Minibinder edits against a copper-binding protein from Betaproteobacteria

Target sequence: MKSLLSALAAASLVLAFPAHSAEELSEGTVRKIDAPAQRVMVQHGPIKNLGMGPMTMMFKAKDAAMLKTIKEGDKVRFRVEDIGGEYTITRIEAAK

Starting binder, 89 residues: MDIKKILKEIADAIENMPYVKNRLMVIGVLGAFQFELKEEVEKNDPKKAKKYKKEIKKGFDKIFKRIRKRPKDASAKELAEVIRKVAND

The predicted pose of the binder on its target:
Amino acid sequence: MKSLLSALAAASLVLAFPAHSAEELSEGTVRKIDAPAQRVMVQHGPIKNLGMGPMTMMFKAKDAAMLKTIKEGDKVRFRVEDIGGEYTITRIEAAK
Amino acid sequence: MDIKKILKEIADAIENMPYVKNRLMVIGVLGAFQFELKEEVEKNDPKKAKKYKKEIKKGFDKIFKRIRKRPKDASAKELAEVIRKVAND
């Protein structure tokens, strides 16, 4: 009867890691993609890390590859920083 | 296309946007206006779109250059006046 405790440990899948989404992500809808300029137009809600209210604006994408992961109409979660005097998306992912 | 009139209308819109508070927000909003305007001229007058896009680029490049020289915390009203000055050149 050794290891009965090890067989019961698998039921503890409820030990989800803590809310790693503590990184402040903002929400929005992709309106237009300007891939040649490496920019994306987002209609967004509040952007708390910048103290920015809801609006629609053009953001620089930090990495051109980000633009390949999204399309017009996508709802997204994203992070914006002030990089070199431009509001730049540093992380973007689809929201369902 | 009357680029000067369009730029003045954009300046009025920016001055009246409640969430536009600094030059980086103005730059982002101007970028959105510029993109939409380029799409509009391509759709509405494809034969002249290349010429109109050059006029749009010239006007907006002057605006961006001047706005980037303003203090980071310049007001929407002050930045709208920069746009109006370019429109009146």

The site on the target combined a methionine-rich stretch (Met52 to Met58) with a neighbouring strand bearing Lys32, Asp34, Arg39 and Met41, and a patch around Asp82, Glu86 and Tyr87. The binder met it mainly with helix 2 and the preceding loop. All structures and binding changes here were computed, and none was confirmed by measurement. Each variant was made from and compared with the best design so far, called the template.

1. When Gly31Tyr was applied, contact with the target was predicted to strengthen greatly. Gly31, in helix 2, had only grazed the target's Met58. The tyrosine lay against Met58 and Arg39 and hydrogen-bonded to the arginine. It probably filled vacant space with a group suited to both nonpolar and polar neighbours, outweighing some packing lost by the binder's Met25, Phe35 and Glu39. This variant became the template.

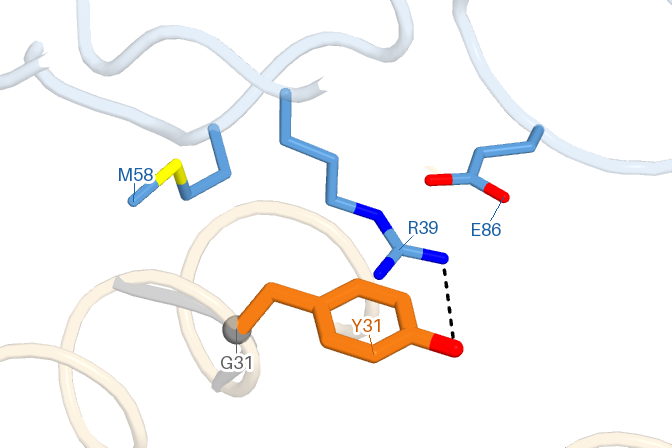
Gly31Tyr near the target's Arg39, Met58 and Glu86, with the old binder laid onto the new pose, the old side chain gray, the new one orange and target residues blue. Here and below, any dashes link polar atoms that lie close in one sampled model; a bond that most other predictions lack is treated as absent in the text.

2. The Glu36Gln/Glu40Ser variant's predicted affinity for the target was maintained. In helix 2, Gln36 kept the glutamate's contact with the target's Met41 but not with Leu4, and Ser40 gave up packing and a backbone hydrogen bond at the target's Met1. Neither these charges nor their contacts with the target's N-terminus seemed important. The template was unchanged.

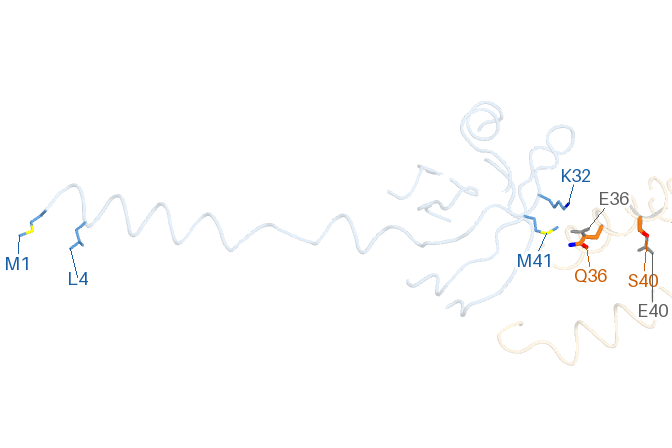
Glu36Gln and Glu40Ser with the target's Met1, Leu4, Lys32 and Met41.

3. The computed outcome of Met25Tyr, Phe33Thr and Glu36Ile was a loss of binding. All three lay in helix 2. Tyr25 kept the target's Met52, reached Tyr87 and hydrogen-bonded to the Leu50 backbone, while Ile36 held Met41 but lost Leu4. Thr33 surrendered the phenylalanine's packing against the target's Leu4, Leu5 and Leu8. That lost hydrophobic contact was a possible cause, but no edit was isolated, and none was kept.

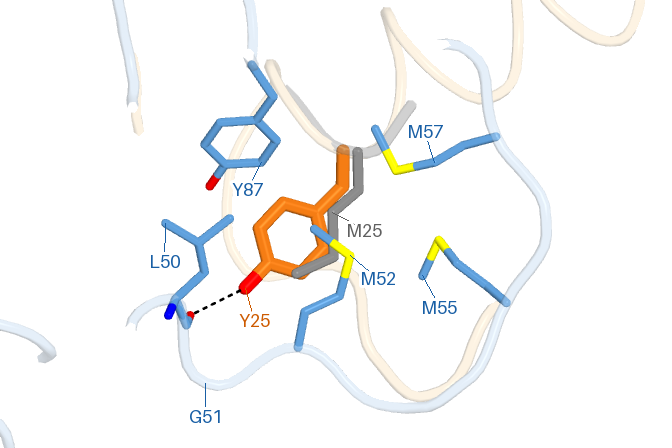
Met25Tyr with the target's Leu50, Met52, Met55, Met57 and Tyr87.

4. Met17Asn and Leu24Ala together yielded a binder predicted to be tighter. Loop residue 17 lost its contact with the target's Leu8. In helix 2, Leu24 had touched the target's Asp82, Gly85 and Tyr87, whereas alanine touched only Tyr87. Meanwhile the binder's Met25, Ile27 and Glu39 gained packing on the target's Tyr87, Glu86 and Lys32, respectively. A smaller residue 24 may have let the helix settle, although either edit could have been responsible. Both entered the template.

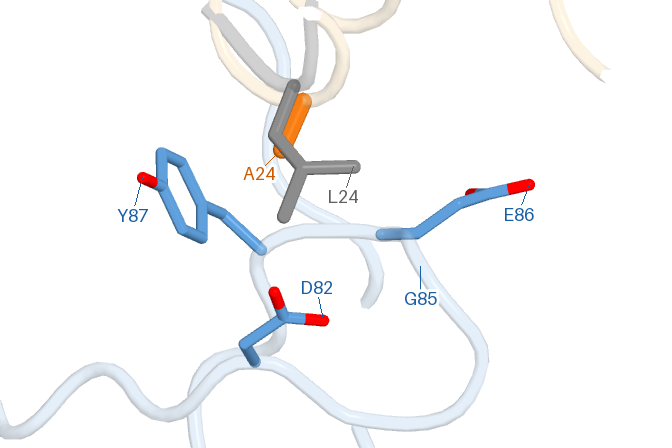
Leu24Ala with the target's Asp82, Gly85, Glu86 and Tyr87.

5. When Asn22Met, Met25Gln and Glu40Asp were applied, contact with the target was expected to strengthen. Loop residue 22 traded a hydrogen bond to the target's Tyr87 for a faint touch, and residue 40 had no stable contact before or after. Gln25 retained the target's Met52 and Tyr87 and added Met55, though the binder's Val20, Ile27 and Glu39 lost packing. The wider contact of Gln25 was a plausible, unisolated source of the gain. All three edits were carried forward.

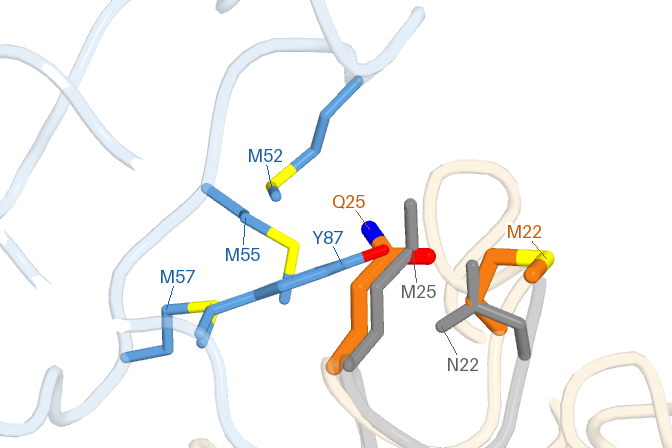
Met25Gln and Asn22Met with the target's Met52, Met55, Met57 and Tyr87.

6. The Gly28Tyr variant's modelled affinity decreased sharply. Gly28, in helix 2, had made a backbone-to-backbone hydrogen bond with the target's Met58. Tyrosine preserved it, packed against Met57, Phe59, Glu86 and Tyr87, and hydrogen-bonded to Glu86. However, the binder's Tyr31 lost its hydrogen bond to the target's Arg39. The ring probably crowded a place where the backbones met closely, so its extra contacts came at a cost. The template kept glycine.

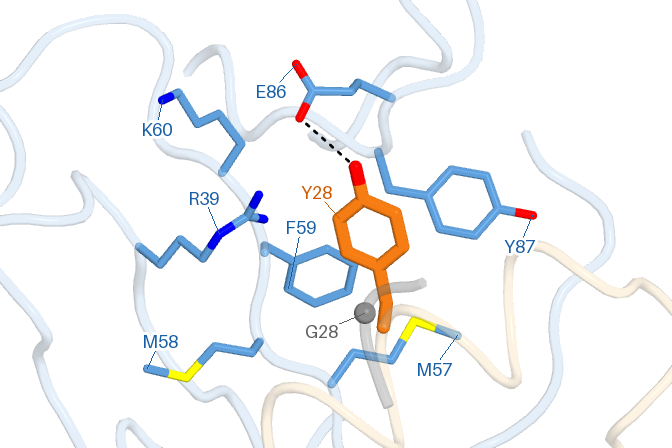
Gly28Tyr with the target's Arg39, Met57, Met58, Phe59, Glu86 and Tyr87.

7. The predicted outcome of Ala24Gly and Phe35Val was a loss of binding. Gly24 only brushed the target's Tyr87, where alanine had packed. Further along helix 2, valine scarcely reached the target's Lys32, Asp34 and Met58, which Phe35 had covered. Both edits removed nonpolar surface and introduced residues less suited to a helix, so either could have contributed. A new salt bridge from the binder's Arg68 to the target's Glu86 did not compensate, and the variant was dropped.

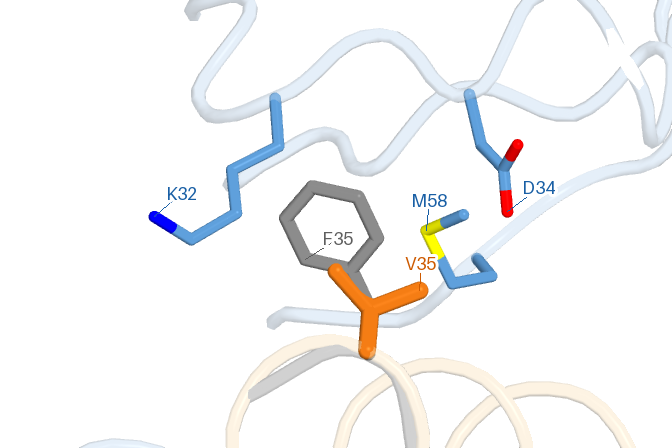
Phe35Val near the target's Lys32, Asp34 and Met58, with the old binder laid onto the new pose.

8. Ala24Leu, Ala32Asn and Glu39Ile yielded a much looser binder in the prediction. Leu24 spread from the target's Tyr87 onto Asp82, Gly85 and Glu86, while the binder's Gln25 lost Tyr87. Asn32 kept alanine's packing on the target's Met41 and Met57 and added hydrogen bonds to the Thr56 and Met58 backbone. Ile39 forfeited the glutamate's salt bridge to the target's Lys32. Crowding along helix 2 and the missing charge pair were both possible causes. The template stayed as it was.

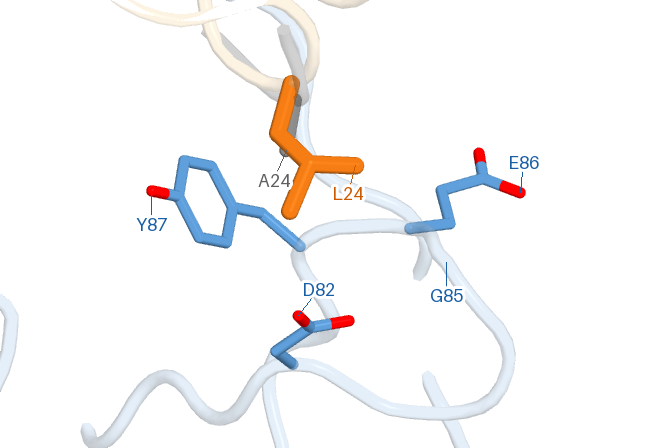
Ala24Leu with the target's Asp82, Gly85, Glu86 and Tyr87.

9. When Gly28Ile was applied, contact with the target was predicted to weaken greatly. Isoleucine pressed against the target's Met57, Met58, Phe59 and Tyr87, but the backbone hydrogen bond to Met58 disappeared and the binder shifted. The contacts of binder Gln25 with target Met55 and the hydrogen bond of binder Tyr31 to target Arg39 also went. As with tyrosine, there appeared to be no room for a bulky side chain, and Gly28 remained.

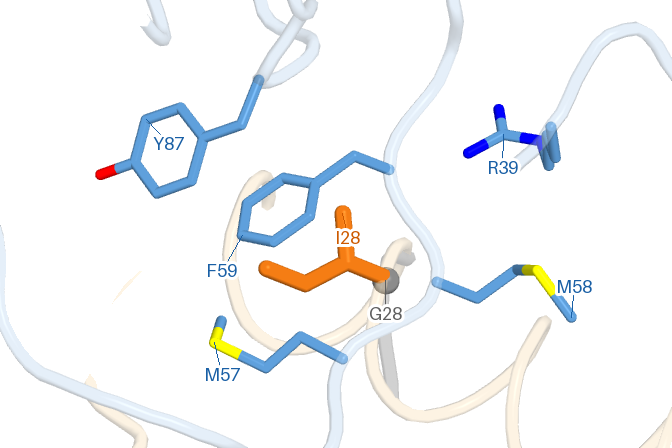
Gly28Ile near the target's Arg39, Met57, Met58, Phe59 and Tyr87, with the old binder laid onto the new pose.

10. The Val20Ala/Phe35Glu/Lys72Glu variant's computed affinity decreased steeply. Loop residues 20 and 72 had barely reached the target's Met55 and Asp82, and their replacements made little or no contact. Glu35 formed a salt bridge with the target's Lys32 and touched Met41, but left Met58 and sat near the like-charged Asp34. The binder's Tyr19 also lost the target's Pro54. Exchanging a ring for a charge facing both attraction and repulsion was a likely cost, though not tested alone. No edit was retained.

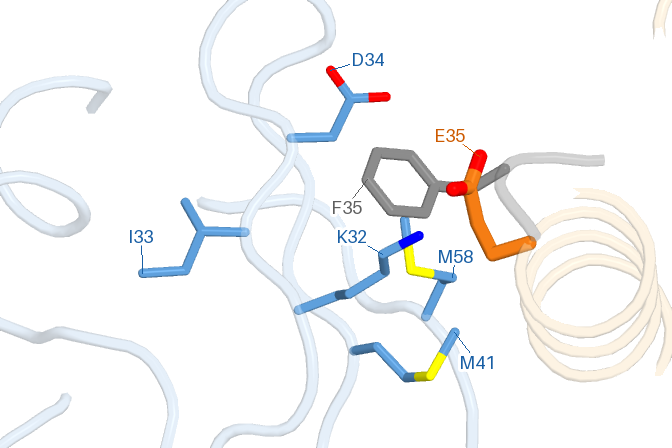
Phe35Glu with the target's Lys32, Asp34, Met41 and Met58.

11. The modelled outcome of Ala24Phe was a large loss of binding. Where alanine had rested on the target's Tyr87 alone, the ring also reached Met52 and Met57. The binder moved, and its Gln25 lost Tyr87, as it had beside the restored leucine. This single edit suggested that bulk at position 24 displaced useful neighbouring contacts, even on a hydrophobic surface. Alanine stayed in the template.

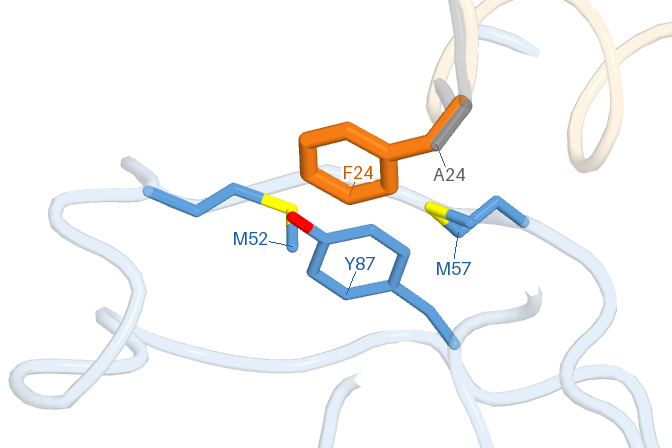
Ala24Phe near the target's Met52, Met57 and Tyr87, with the old binder laid onto the new pose.

12. Gln25Met, applied to the template, yielded a binder predicted to be looser. Methionine still lay against the target's Met52 and Tyr87 but no longer Met55. By reversing just one edit from variant 5, this showed that glutamine contributed in its own right, probably through its fit against Met55. Greater hydrophobicity was no advantage here, even among methionines, and Gln25 was kept.

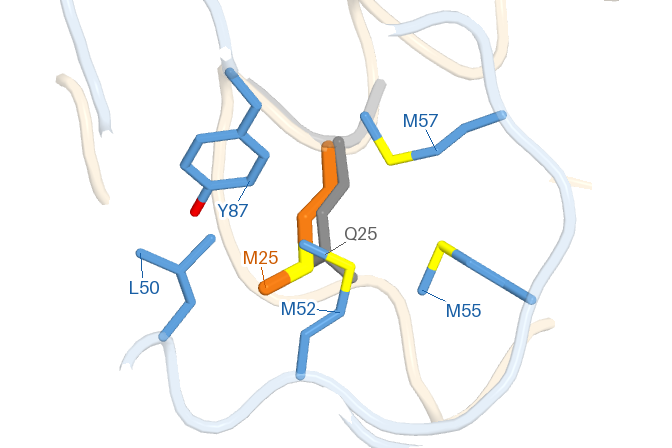
Gln25Met with the target's Met52, Met55, Met57 and Tyr87.

13. When Ala24Gly, Gln25Arg and Phe35Met were applied, contact with the target was expected to weaken severely. The original residues had packed at both ends of the site, on the target's Tyr87, Met52 and Met55 and on its Lys32, Asp34 and Met58. The variant could not be placed reliably on the target, so there were no new contacts to explain the result. It was set aside.

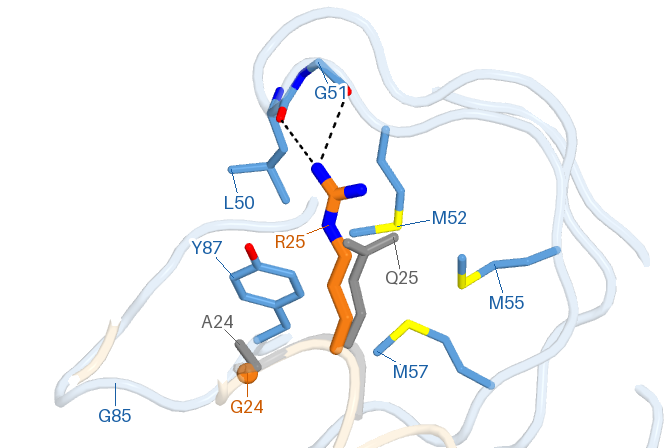
Gln25Arg and Ala24Gly with the target's Met52, Met55, Met57, Gly85 and Tyr87.

14. The Phe35Tyr variant's predicted affinity was essentially maintained. Tyrosine covered the same target residues as phenylalanine, namely Lys32, Asp34 and Met58, and its hydroxyl added no hydrogen bond. The shared aromatic ring seemed to be what this position needed. The template kept Phe35.

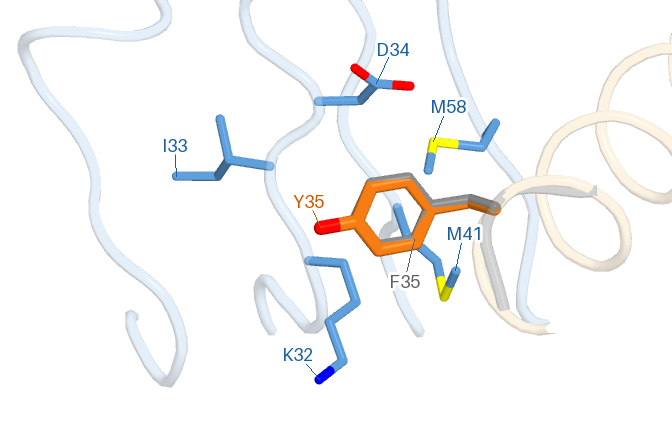
Phe35Tyr with the target's Lys32, Asp34, Met41 and Met58.

15. The computed outcome of Gln25Tyr and Ala32Glu was a major loss of binding. Tyr25 held the target's Met55 and gained Met57 but left Met52 and Tyr87. Glu32 kept the target's Met41 and lost Met57. The binder's Gly28 also lost its backbone hydrogen bond, and its Tyr19 came away from the target's Gly53 and Pro54. A larger ring, a charge among methionines, or both may have unseated the helix. Neither edit was adopted.

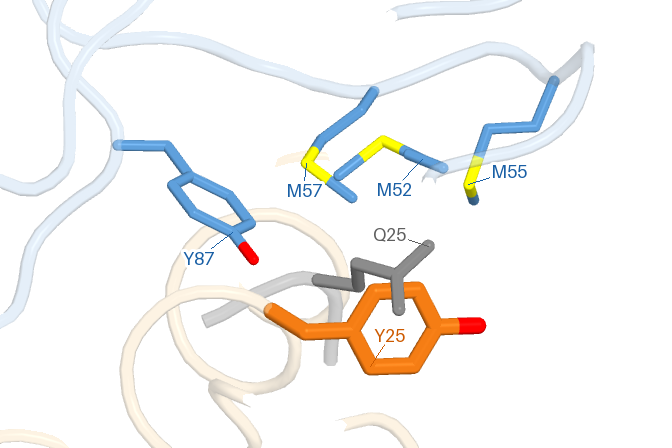
Gln25Tyr with the target's Met52, Met55, Met57 and Tyr87.

16. Tyr19His yielded a binder predicted to be equivalent to the template. In the loop before helix 2, histidine rested on the target's Gly53 and Pro54 just as tyrosine had. Either flat ring apparently suited this glycine-proline surface. The template was not replaced.

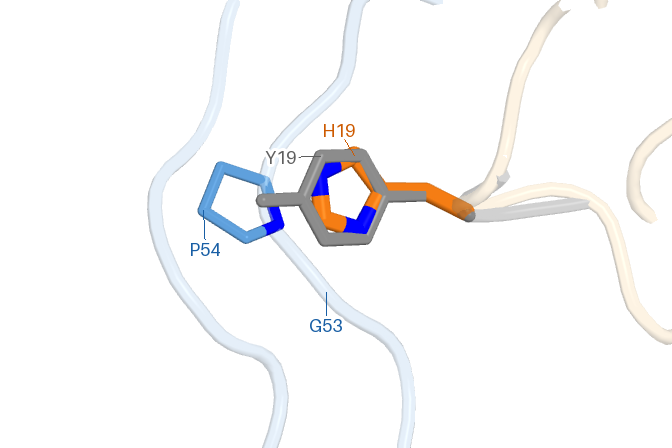
Tyr19His with the target's Gly53 and Pro54.

17. When Asn17Val was applied, contact with the target was predicted to weaken. Asparagine had only skimmed the target's Met55, and valine made no lasting contact. Yet the binder shifted, its Tyr19 losing the target's Gly53 and Pro54 and its Gln25 losing Met55. The effect was probably indirect, since asparagine accepts loop conformations that branched valine resists. Asn17 was kept.

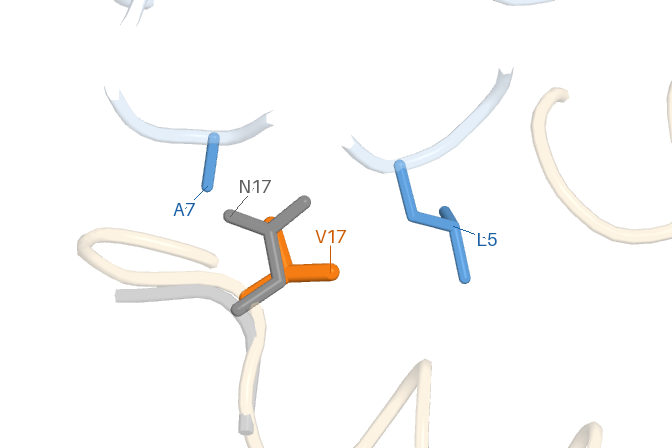
Asn17Val with the target's Leu5 and Ala7, and the old binder laid onto the new pose.

The best design overall was variant 5, carrying Met17Asn, Asn22Met, Leu24Ala, Met25Gln, Gly31Tyr and Glu40Asp. It was predicted to bind far better than the starting binder, with a confidently modelled interface.

Final sequence: MDIKKILKEIADAIENNPYVKMRAQVIGVLYAFQFELKEDVEKNDPKKAKKYKKEIKKGFDKIFKRIRKRPKDASAKELAEVIRKVAND

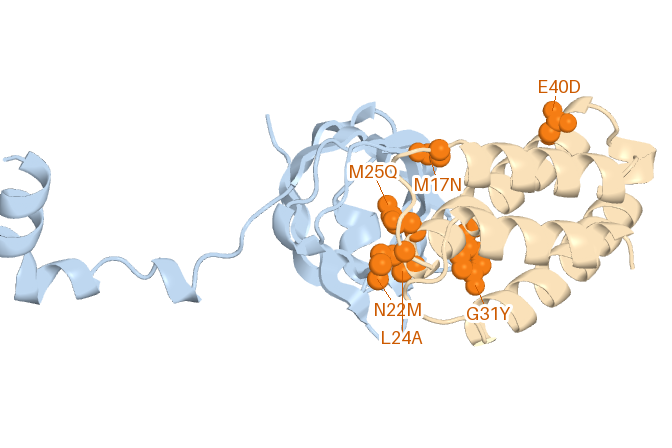
The final complex, with the target pale blue, the binder pale orange and side chains that differ from the start as orange spheres.

For this target, the predictions favored a helix with small residues at its closest approach and larger ones alongside. On the binder, that meant Gly28 for the backbone hydrogen bond to target Met58, Ala24 against target Tyr87 and, less certainly, Ala32 against target Met41 and Met57. The larger residues were Tyr31 on target Arg39 and Met58, Phe35 or Tyr35 over target Lys32, Asp34 and Met58, and Gln25 across target Met52, Met55 and Tyr87. The binder's loop did best with Asn17 and with tyrosine or histidine at 19, while its Glu39 paired with target Lys32 in a salt bridge whose value was never isolated.

The predictions argued most clearly against bulk at binder positions 24 and 28, even when it added contacts, and against Met25 and Val17. Non-aromatic residues at 35 and larger polar ones at 32 also fared poorly, though only in combination with other edits.